User: The target is the probable beta-glucosidase btgE from Dothideomycetes, possibly just one domain of it.

Target sequence: MTYTPYNNDSSCKTADQVSSDVAGIAAKGFTTLRLYATDCSGPQNIGSAAKAHNMNLILGVYIDNTGIGSNTDAQVSALLSWGSGNWGMVEMVVFGNEALFNGWTTASALASALSSTRSKFRAAGYNGPVTTCDTVDSINYNSKTLCPVMDVVTANIHPFFAEVSASSAGDFVTQQLSNLAGYCGNTMPAYNLETGWPSQGNANGAAVPSSDNQKTAISSILSAAGPNSVMFSYSNDMWKAPGNLDVEQYWGCAQLFRNN

Starting minibinder, 85 residues: MLTDEQAEALVKVVKKEFKEKNIPVNVEDTDDPEAVMQQFKKALEESKAMLDDPEYKDSKERREDLELLIRLLKLYLIYPGSRPH

The predicted pose of the binder on its target:
């Protein structure tokens, strides 16, 4: 499950709010949380809450419109400071999310920063995967530059934005994971780190937002590729701009999952 | 709607990708979101029309390059505005 520690007004959630949210996610049978950044005391608050429920983390460094520099350096330092005694719960470290798709950095700059970041995490005692996450097409365009500096190949895979029907979502994700693995020569595992379906908004060809289609799409994805997929998103993100299809606020999916 | 910073970044990506694939579709640098969206609409229509040219019909590699750029332009035209965070 992806998780961001923001209230609807964009303010930070408290440690108690995060603890309550993560307890709810754990009760639904999720074992892993994906974070995108280090703001809002995220590593501390989410890490403590996940540890209390024996959950793992996918950690993130977020590259914004300032690119790779002091902001990403501060996030790397925050993760390294947090990581001592906590590396055992870290499934993966993801440096950048859609940074190439957004145009915030170049593939060569990203590859250099990935290599440097991986070395820093190794020196701090983290021996798990270090990678970046982007669109499948961005990885394809840049695979010669990126594959040598990644330990796993990952992307955000959204059937909705590919104009795929909700019932075909699982077949689409399976095909995209196969393509993604192939772009790095099948030398490493492929993971789908962000996938879901919007419950409201405007259609994108055959891809129609609705609560019923959200259930259909998520069930299709879980059946076909659940072990390699991270569900997006915990709740409706009302702090987001609506986007051109009016869907961006309506990806919340935790309510679709029953308590165990 | 894109911000000025997003518009400037996205047009640079599109310009670079068309140049690197040696596909003769031109876009001009700007930070004006409306101008960027108009250029992407035009570039998309030009790129779709080129799928019928022999270079892109008769070469799997060249067709895949053009189809990747068509998908990129489609996503940018429906771009959700702000970054996910």
């Amino acid at each position: 499950m992806t998780y961001t520690p923001y209230n609807n007004d964009s303010s930070c959630k408290t440690a108690d709010q995060v603890s309550s949210d993560v307890a709810g996610i754990a009760a639904k049978g999720f074992t892993t949380l994906r974070l995108y950044a280090t703001d809002c005391s995220g590593p501390q608050n989410i890490g403590s809450a996940a540890k209390a429920h024996n959950m793992n983390l996918i950690l993130g460094v977020y590259i914004d419109n300032t690119g790779i520099g002091s902001n990403t350096d501060a996030q790397v330092s925050a993760l390294l400071s947090w990581g001592s005694g906590n590396w055992g719960m870290v499934e993966m470290v993801v440096f950048g999310n859609e940074a190439l798709f957004n145009g915030w950095t170049t593939a060569s700059a990203l590859a250099s920063a990935l290599s440097s970041t991986r070395s820093k995490f190794r020196a701090a005692g983290y021996n798990g995967p270090v990678t970046t996450c982007d669109t499948v097409d961005s990885i394809n365009y840049n695979s010669k530059t990126l594959c040598p500096v990644m330990d796993v190949v990952t992307a955000n895979i959204h059937p909705f934005f590919a104009e795929v029907s909700a019932s075909s979502a699982g077949d689409f994700v399976t095909q995209q994971l196969s393509n993604l693995a192939g772009y790095c020569g099948n030398t490493m595992p492929a993971y789908n780190l962000e996938t879901g379906w919007p419950s409201q908004g405007n259609a994108n060809g055959a891809a129609v937002p609705s609560s019923d289609n959200q259930k259909t799409a998520i069930s299709s994805i879980l059946s076909a590729a659940g072990p390699n997929s991270v569900m997006f998103s915990y709740s409706n993100d009302m702090w987001k701009a609506p986007g051109n299809l009016d869907v961006e606020q309506y990806w919340g999916c935790a309510q679709l999952f029953r308590n165990n | 709607m894109l911000t000025d910073e997003q518009a400037e970044a996205l047009v640079k990506v599109v310009k670079k990708e068309f140049k690197e694939k040696n596909i003769p579709v031109n876009v001009e640098d700007t930070d004006d979101p409306e101008a960027v969206m108009q250029q992407f609409k035009k570039a998309l229509e030009e790129s779709k029309a080129m799928l019928d040219d022999p270079e892109y019909k008769d070469s799997k590699e060249r067709r895949e390059d053009l189809e990747l750029l068509i998908r990129l332009l489609k996503l940018y035209l429906i771009y959700p505005g702000s970054r996910p965070h």

How does the binder sit?

Advisor: Its fourth helix lies across the target's Phe101, Tyr141 and Phe161, with binder Arg71 forming a salt bridge to target Asp137. Its first helix meets the target's Asn102, Gly103 and Trp104, while its tail reaches the target's Tyr6 and Tyr62. All structures and outcomes here come from computer predictions, not measurements.

User: How is binding affected by Leu69Trp?

Advisor: Positively, the prediction says. In the fourth helix, leucine only grazes target Tyr141, whereas tryptophan rests against it. The broad ring probably covers the tyrosine better. This design becomes the incumbent, the best so far and the base for further swaps.

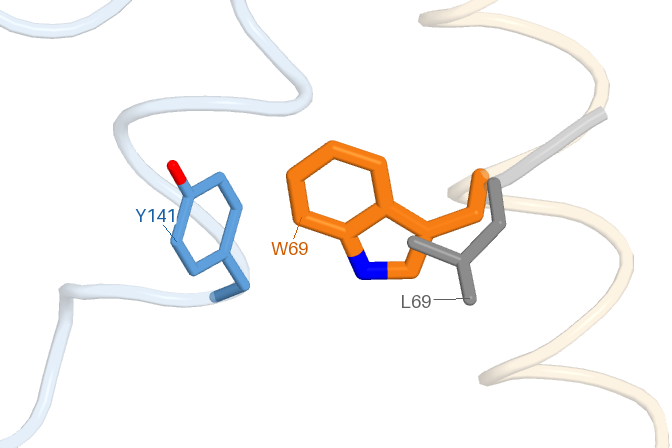
Leu69Trp beside target Tyr141, with the old side chain gray, the new one orange and target residues blue. Throughout, dashed lines are the polar contacts of just the one model drawn; the text counts only contacts that most of the models share.

User: Does Met37Tyr/Tyr76Arg/Ser82Asp reduce affinity?

Advisor: Yes, predicted affinity falls sharply. The tail's Ser82 hydrogen-bonds to the target's Asn97, Glu98, Asn156 and Glu194. Aspartate loses most of that and, despite a salt bridge to target Lys240, sits near the target's Glu194 and Glu248. Repulsion is plausible, though the swaps aren't separated. Positions 37 and 76 keep their contacts.

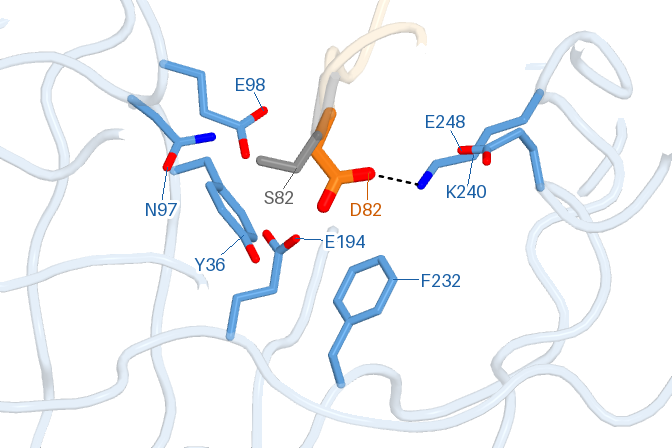
Ser82Asp among target Asn97, Glu98, Glu194, Lys240 and Glu248.

User: Does Met1Asp/Lys74Arg/Tyr79Phe sacrifice binding strength?

Advisor: Yes, a great deal in the model, which cannot place this binder reliably. Met1 and Lys74 are marginal contacts, but Tyr79, just past the fourth helix, hydrogen-bonds to target Glu98. Phenylalanine lacks the necessary hydroxyl, making it a suspect.

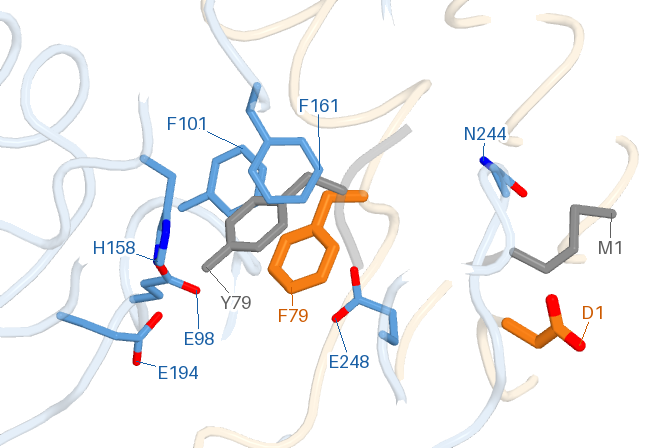
Tyr79Phe and Met1Asp with target Glu98, Phe101, Phe161 and Asn244.

User: Claim: His85Phe binds better than the incumbent. Agree or disagree?

Advisor: Disagree; it is predicted to bind far worse. The terminal residue gives up a hydrogen bond to target Tyr6 while adding contact with the target's Thr4, Tyr36 and Tyr62. Binder Pro80 also leaves target Glu248. These mixed changes don't clearly explain the drop.

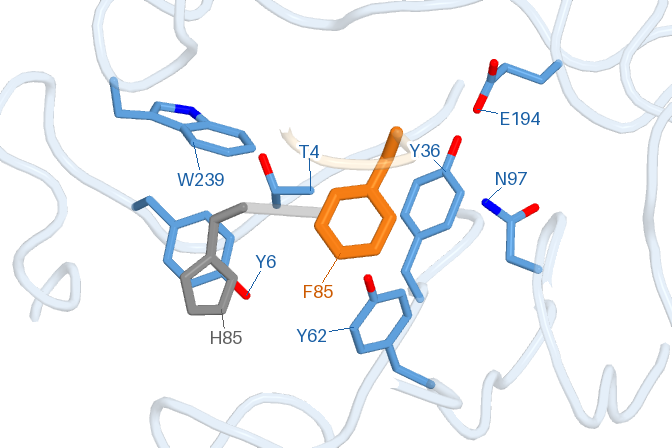
His85Phe near target Tyr6, Tyr36, Tyr62 and Trp239, with the old binder laid onto the new pose.

User: Tell me whether Trp69Tyr/Ile78Asn/Tyr79His gains or loses affinity.

Advisor: It loses heavily in the prediction. Tyr69 no longer holds target Tyr141, and Asn78 puts a polar amide against the target's oily Phe161 and Leu245. His79 keeps the bond to target Glu98 but loses target His158. Poorer hydrophobic coverage may be the common thread.

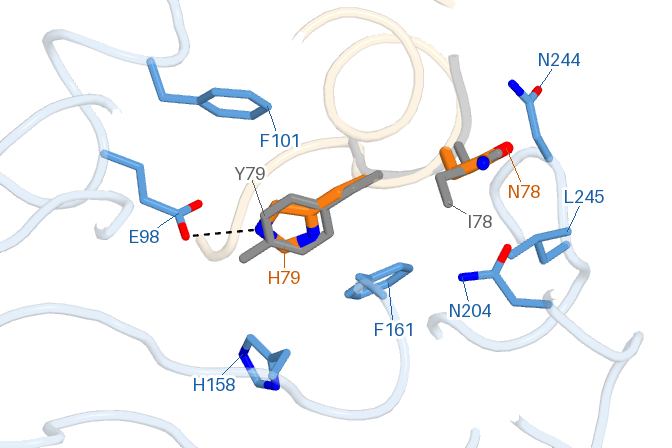
Tyr79His and Ile78Asn with target Glu98, Phe101, Phe161 and Leu245.

User: Classify the effect of Glu17Gln on binding: increased, decreased or unchanged.

Advisor: Greatly decreased, as modelled. This first-helix residue stays against target Tyr141 and adds a backbone hydrogen bond, but binder Leu68 and Leu72 lose target Asn140 and Phe101, respectively. Removing the charge may shift how the helices sit.

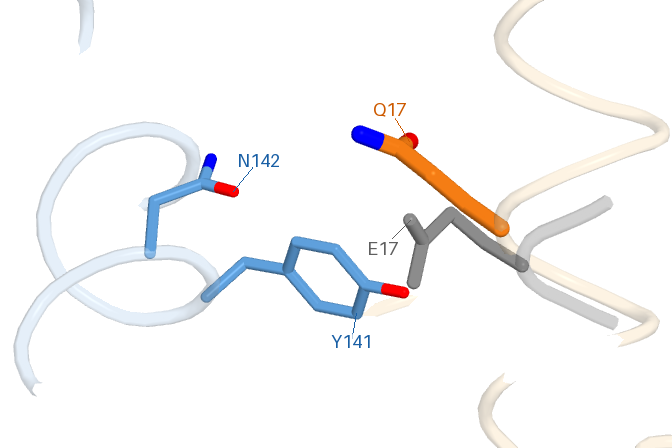
Glu17Gln beside target Tyr141 and Asn142.

User: How is binding affected by Gln6Ile/Glu17Lys/Leu68Lys?

Advisor: Very negatively; no dependable complex is predicted. Isoleucine cannot make Gln6's side-chain hydrogen bond to target Asn102, and two lysines replace residues lying against target Tyr141. Any of these could contribute.

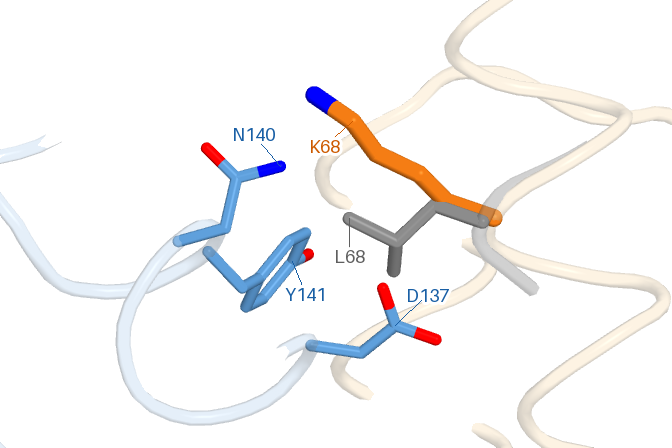
Leu68Lys near target Asp137, Asn140 and Tyr141.

User: Does Glu5Arg/Leu72Ala/Pro84Asn reduce affinity?

Advisor: Yes, computed affinity drops steeply. Leu72 spans the target's Phe101, Asp137 and Tyr141, while alanine hardly reaches even Phe101. Arg5 loses target Trp104, and Asn84 loses the target's Tyr6 and Tyr36. Thinner contact at all three sites probably adds up.

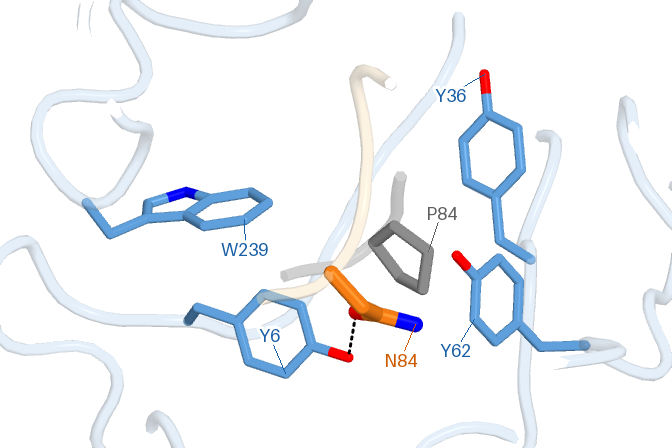
Pro84Asn among target Tyr6, Tyr36, Tyr62 and Trp239.

User: Does Arg83Asn sacrifice binding strength?

Advisor: Yes, the expected loss is large. In the tail, either residue only brushes the target's Trp239 and Lys240, and asparagine loses a faint contact with target Tyr62. That explains little, although binder Leu72 also slips off the target's Phe101 and Tyr141.

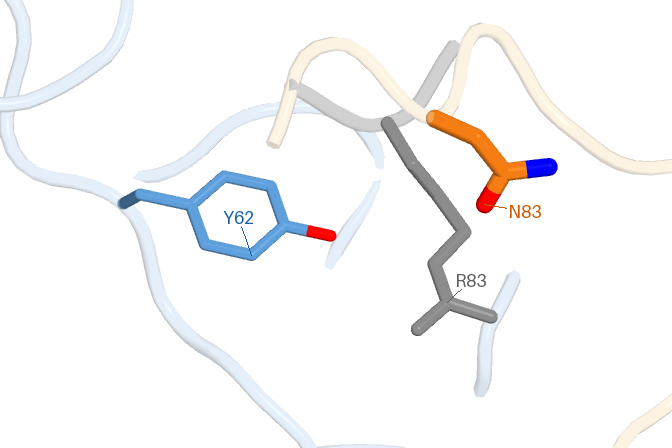
Arg83Asn beside target Tyr62.

User: Claim: Leu72His binds better than the incumbent. Agree or disagree?

Advisor: Disagree; predicted binding is much worse. Histidine keeps the target's Phe101 and Asp137 but loses Tyr141. Together with the alanine design, this suggests the spot between the two aromatic rings favors a sizeable nonpolar side chain.

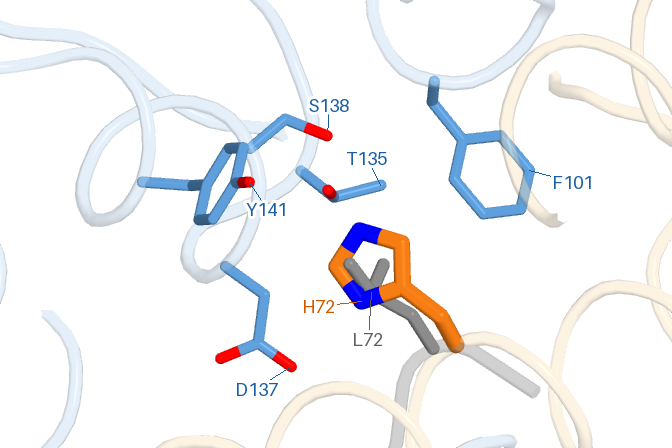
Leu72His with target Phe101, Asp137 and Tyr141.

User: Tell me whether Gln6Ser gains or loses affinity.

Advisor: It loses a lot of predicted affinity. From the first helix, glutamine hydrogen-bonds to target Asn102 and leans on target Trp104. Serine scarcely reaches either, so polarity without length seems insufficient.

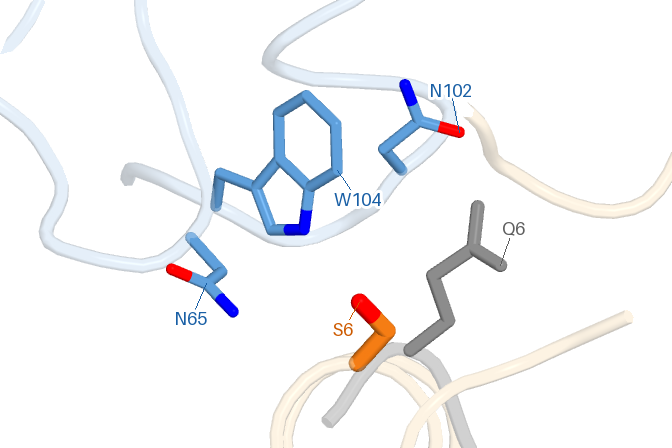
Gln6Ser near target Asn65, Asn102 and Trp104.

User: Classify the effect of Asp4Lys/Ile78Val/His85Phe: increased, decreased or unchanged.

Advisor: Increased, by the model's estimate, so this becomes the incumbent. Position 4 has no lasting target contact either way. Val78 keeps isoleucine's hold on the target's Phe161 and Leu245. Phe85 lies against the target's Tyr6 and Tyr62, giving up Trp239 and the hydrogen bond, and binder Tyr79 gains target Glu248. Since His85Phe alone fares badly, its partners apparently matter, but the contacts don't reveal how.

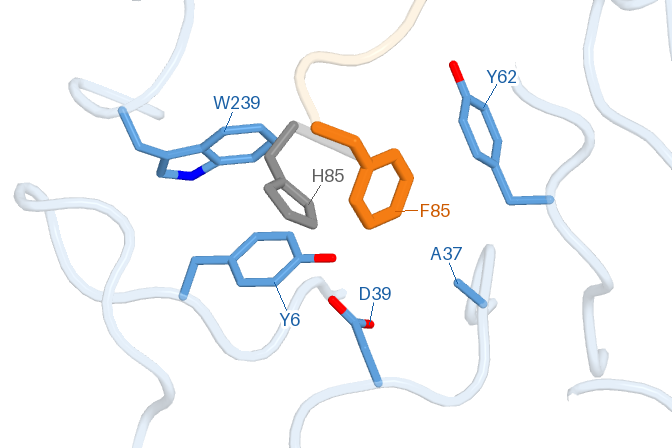
His85Phe with target Tyr6, Tyr62 and Trp239.

User: How is binding affected by Lys74Leu/Tyr76His/Val78Ile?

Advisor: Very negatively, according to the prediction. His76 and Ile78 keep their predecessors' contacts, and Leu74 loses only a light touch on target Glu163. Elsewhere, binder Leu10 and Leu72 lose target Asn102 and Phe101, respectively. No single swap can be blamed.

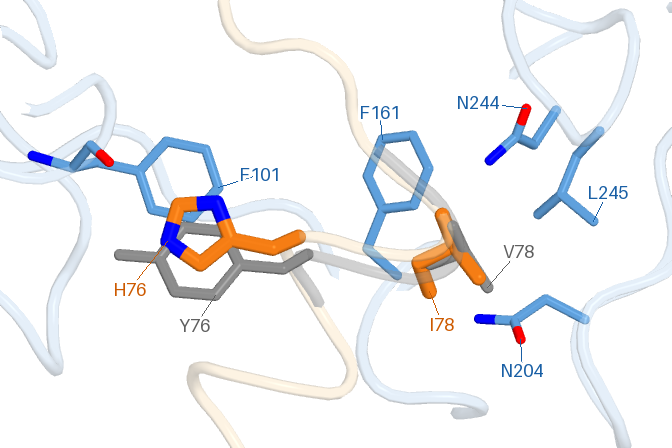
Val78Ile and Tyr76His with target Phe101, Phe161 and Leu245.

User: Does Leu10Tyr/Leu75Phe/Pro80Phe reduce affinity?

Advisor: Yes, modelled affinity falls a long way. All three keep their partners, and Tyr10 adds a hydrogen bond to target Asn102. Yet binder Leu72 loses target Tyr141, and binder Tyr79 loses target Glu248. The added bulk may nudge the binder out of position.

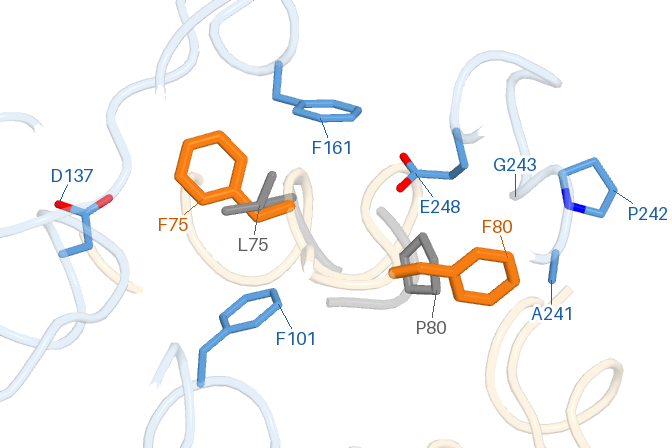
Leu75Phe and Pro80Phe near target Phe101, Phe161 and Gly243.

User: Does Glu5Asn/Leu75Glu/Tyr79Glu sacrifice binding strength?

Advisor: Yes, severely in the prediction, which finds no convincing pose. Glu5 contacts target Asn65, while Leu75 and Tyr79 cover the target's Phe101 and Phe161. Glutamates would probably bury charge against those rings, with Glu79 also facing the target's Glu98 and Glu248.

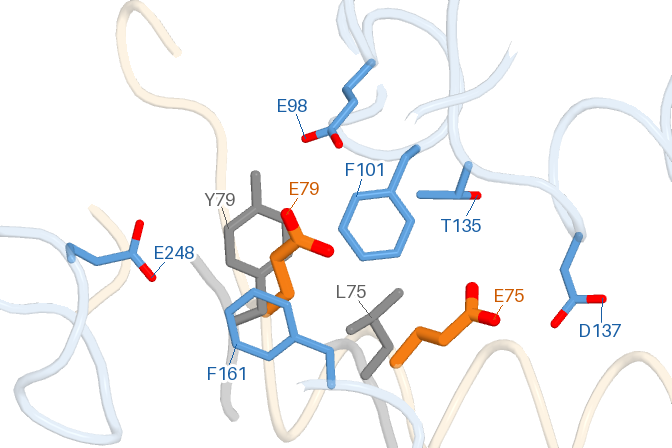
Tyr79Glu and Leu75Glu with target Glu98, Phe101, Phe161 and Glu248.

User: Claim: Met1Gln/Arg71Lys/Gly81Glu binds better than the incumbent. Agree or disagree?

Advisor: Disagree; it is predicted to be far worse, with its placement uncertain. Met1 has a backbone hydrogen bond to target Asn244, and Arg71 pairs with target Asp137, which lysine might do less well. Replacing the tail's Gly81 could bring bulk and like charge near target Glu98. The effects can't be separated.

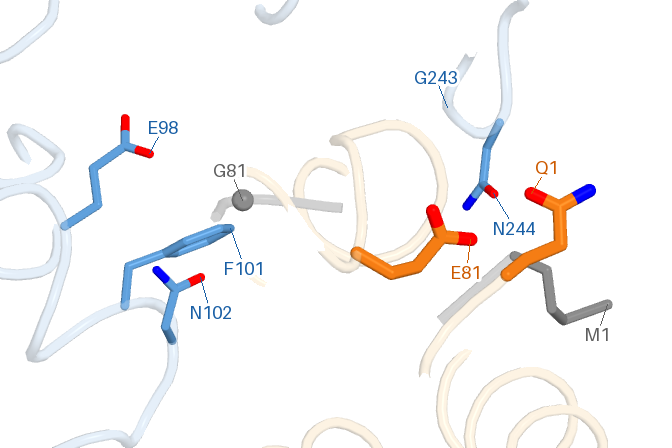
Gly81Glu and Met1Gln near target Glu98, Asn102 and Asn244, with the variant laid onto the earlier design's pose.

User: Which design is best overall?

Advisor: The incumbent, carrying Asp4Lys/Leu69Trp/Ile78Val/His85Phe. It is predicted to bind far better than the start, and its modelled interface is confident.

Final sequence: MLTKEQAEALVKVVKKEFKEKNIPVNVEDTDDPEAVMQQFKKALEESKAMLDDPEYKDSKERREDLELWIRLLKLYLVYPGSRPF

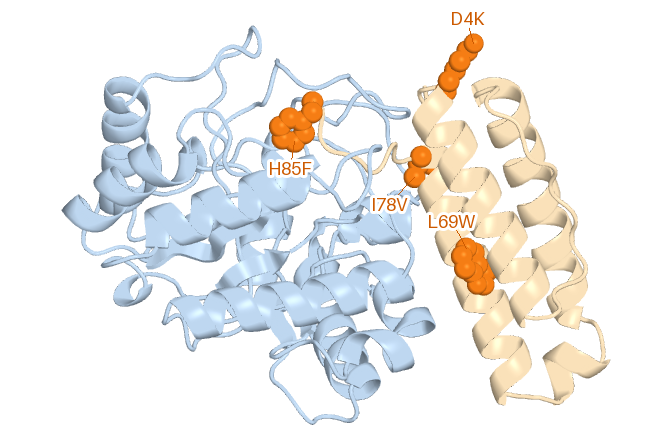
The whole final complex, with the target pale blue, the binder pale orange and side chains that differ from the start as orange spheres.

User: What does this target want from a binder?

Advisor: The predictions favor nonpolar coverage of its aromatic rings. Binder Leu68, Trp69 and Leu72 gather around target Tyr141, while Leu72, Leu75, Tyr76, Val78 and Tyr79 together cover the target's Phe101 and Phe161. Tryptophan at 69 is the only gain tied to a single swap.

Polar partners surround this core: binder Gln6 reaches the target's Asn102 and Trp104 region, Arg71 pairs with target Asp137, and Tyr79 offers its hydroxyl to target Glu98. The predictions also favor keeping Glu17 and Arg83, for less clear reasons, and support Phe85 only alongside Lys4 and Val78.

They disfavor shortening position 6 or making 72 polar. Less certainly, since those swaps come in groups, they argue against shrinking 72, adding bulk at 10, 75 and 80, putting charge on the aromatic patch, or placing acidic side chains near the target's Glu98, Glu194 and Glu248.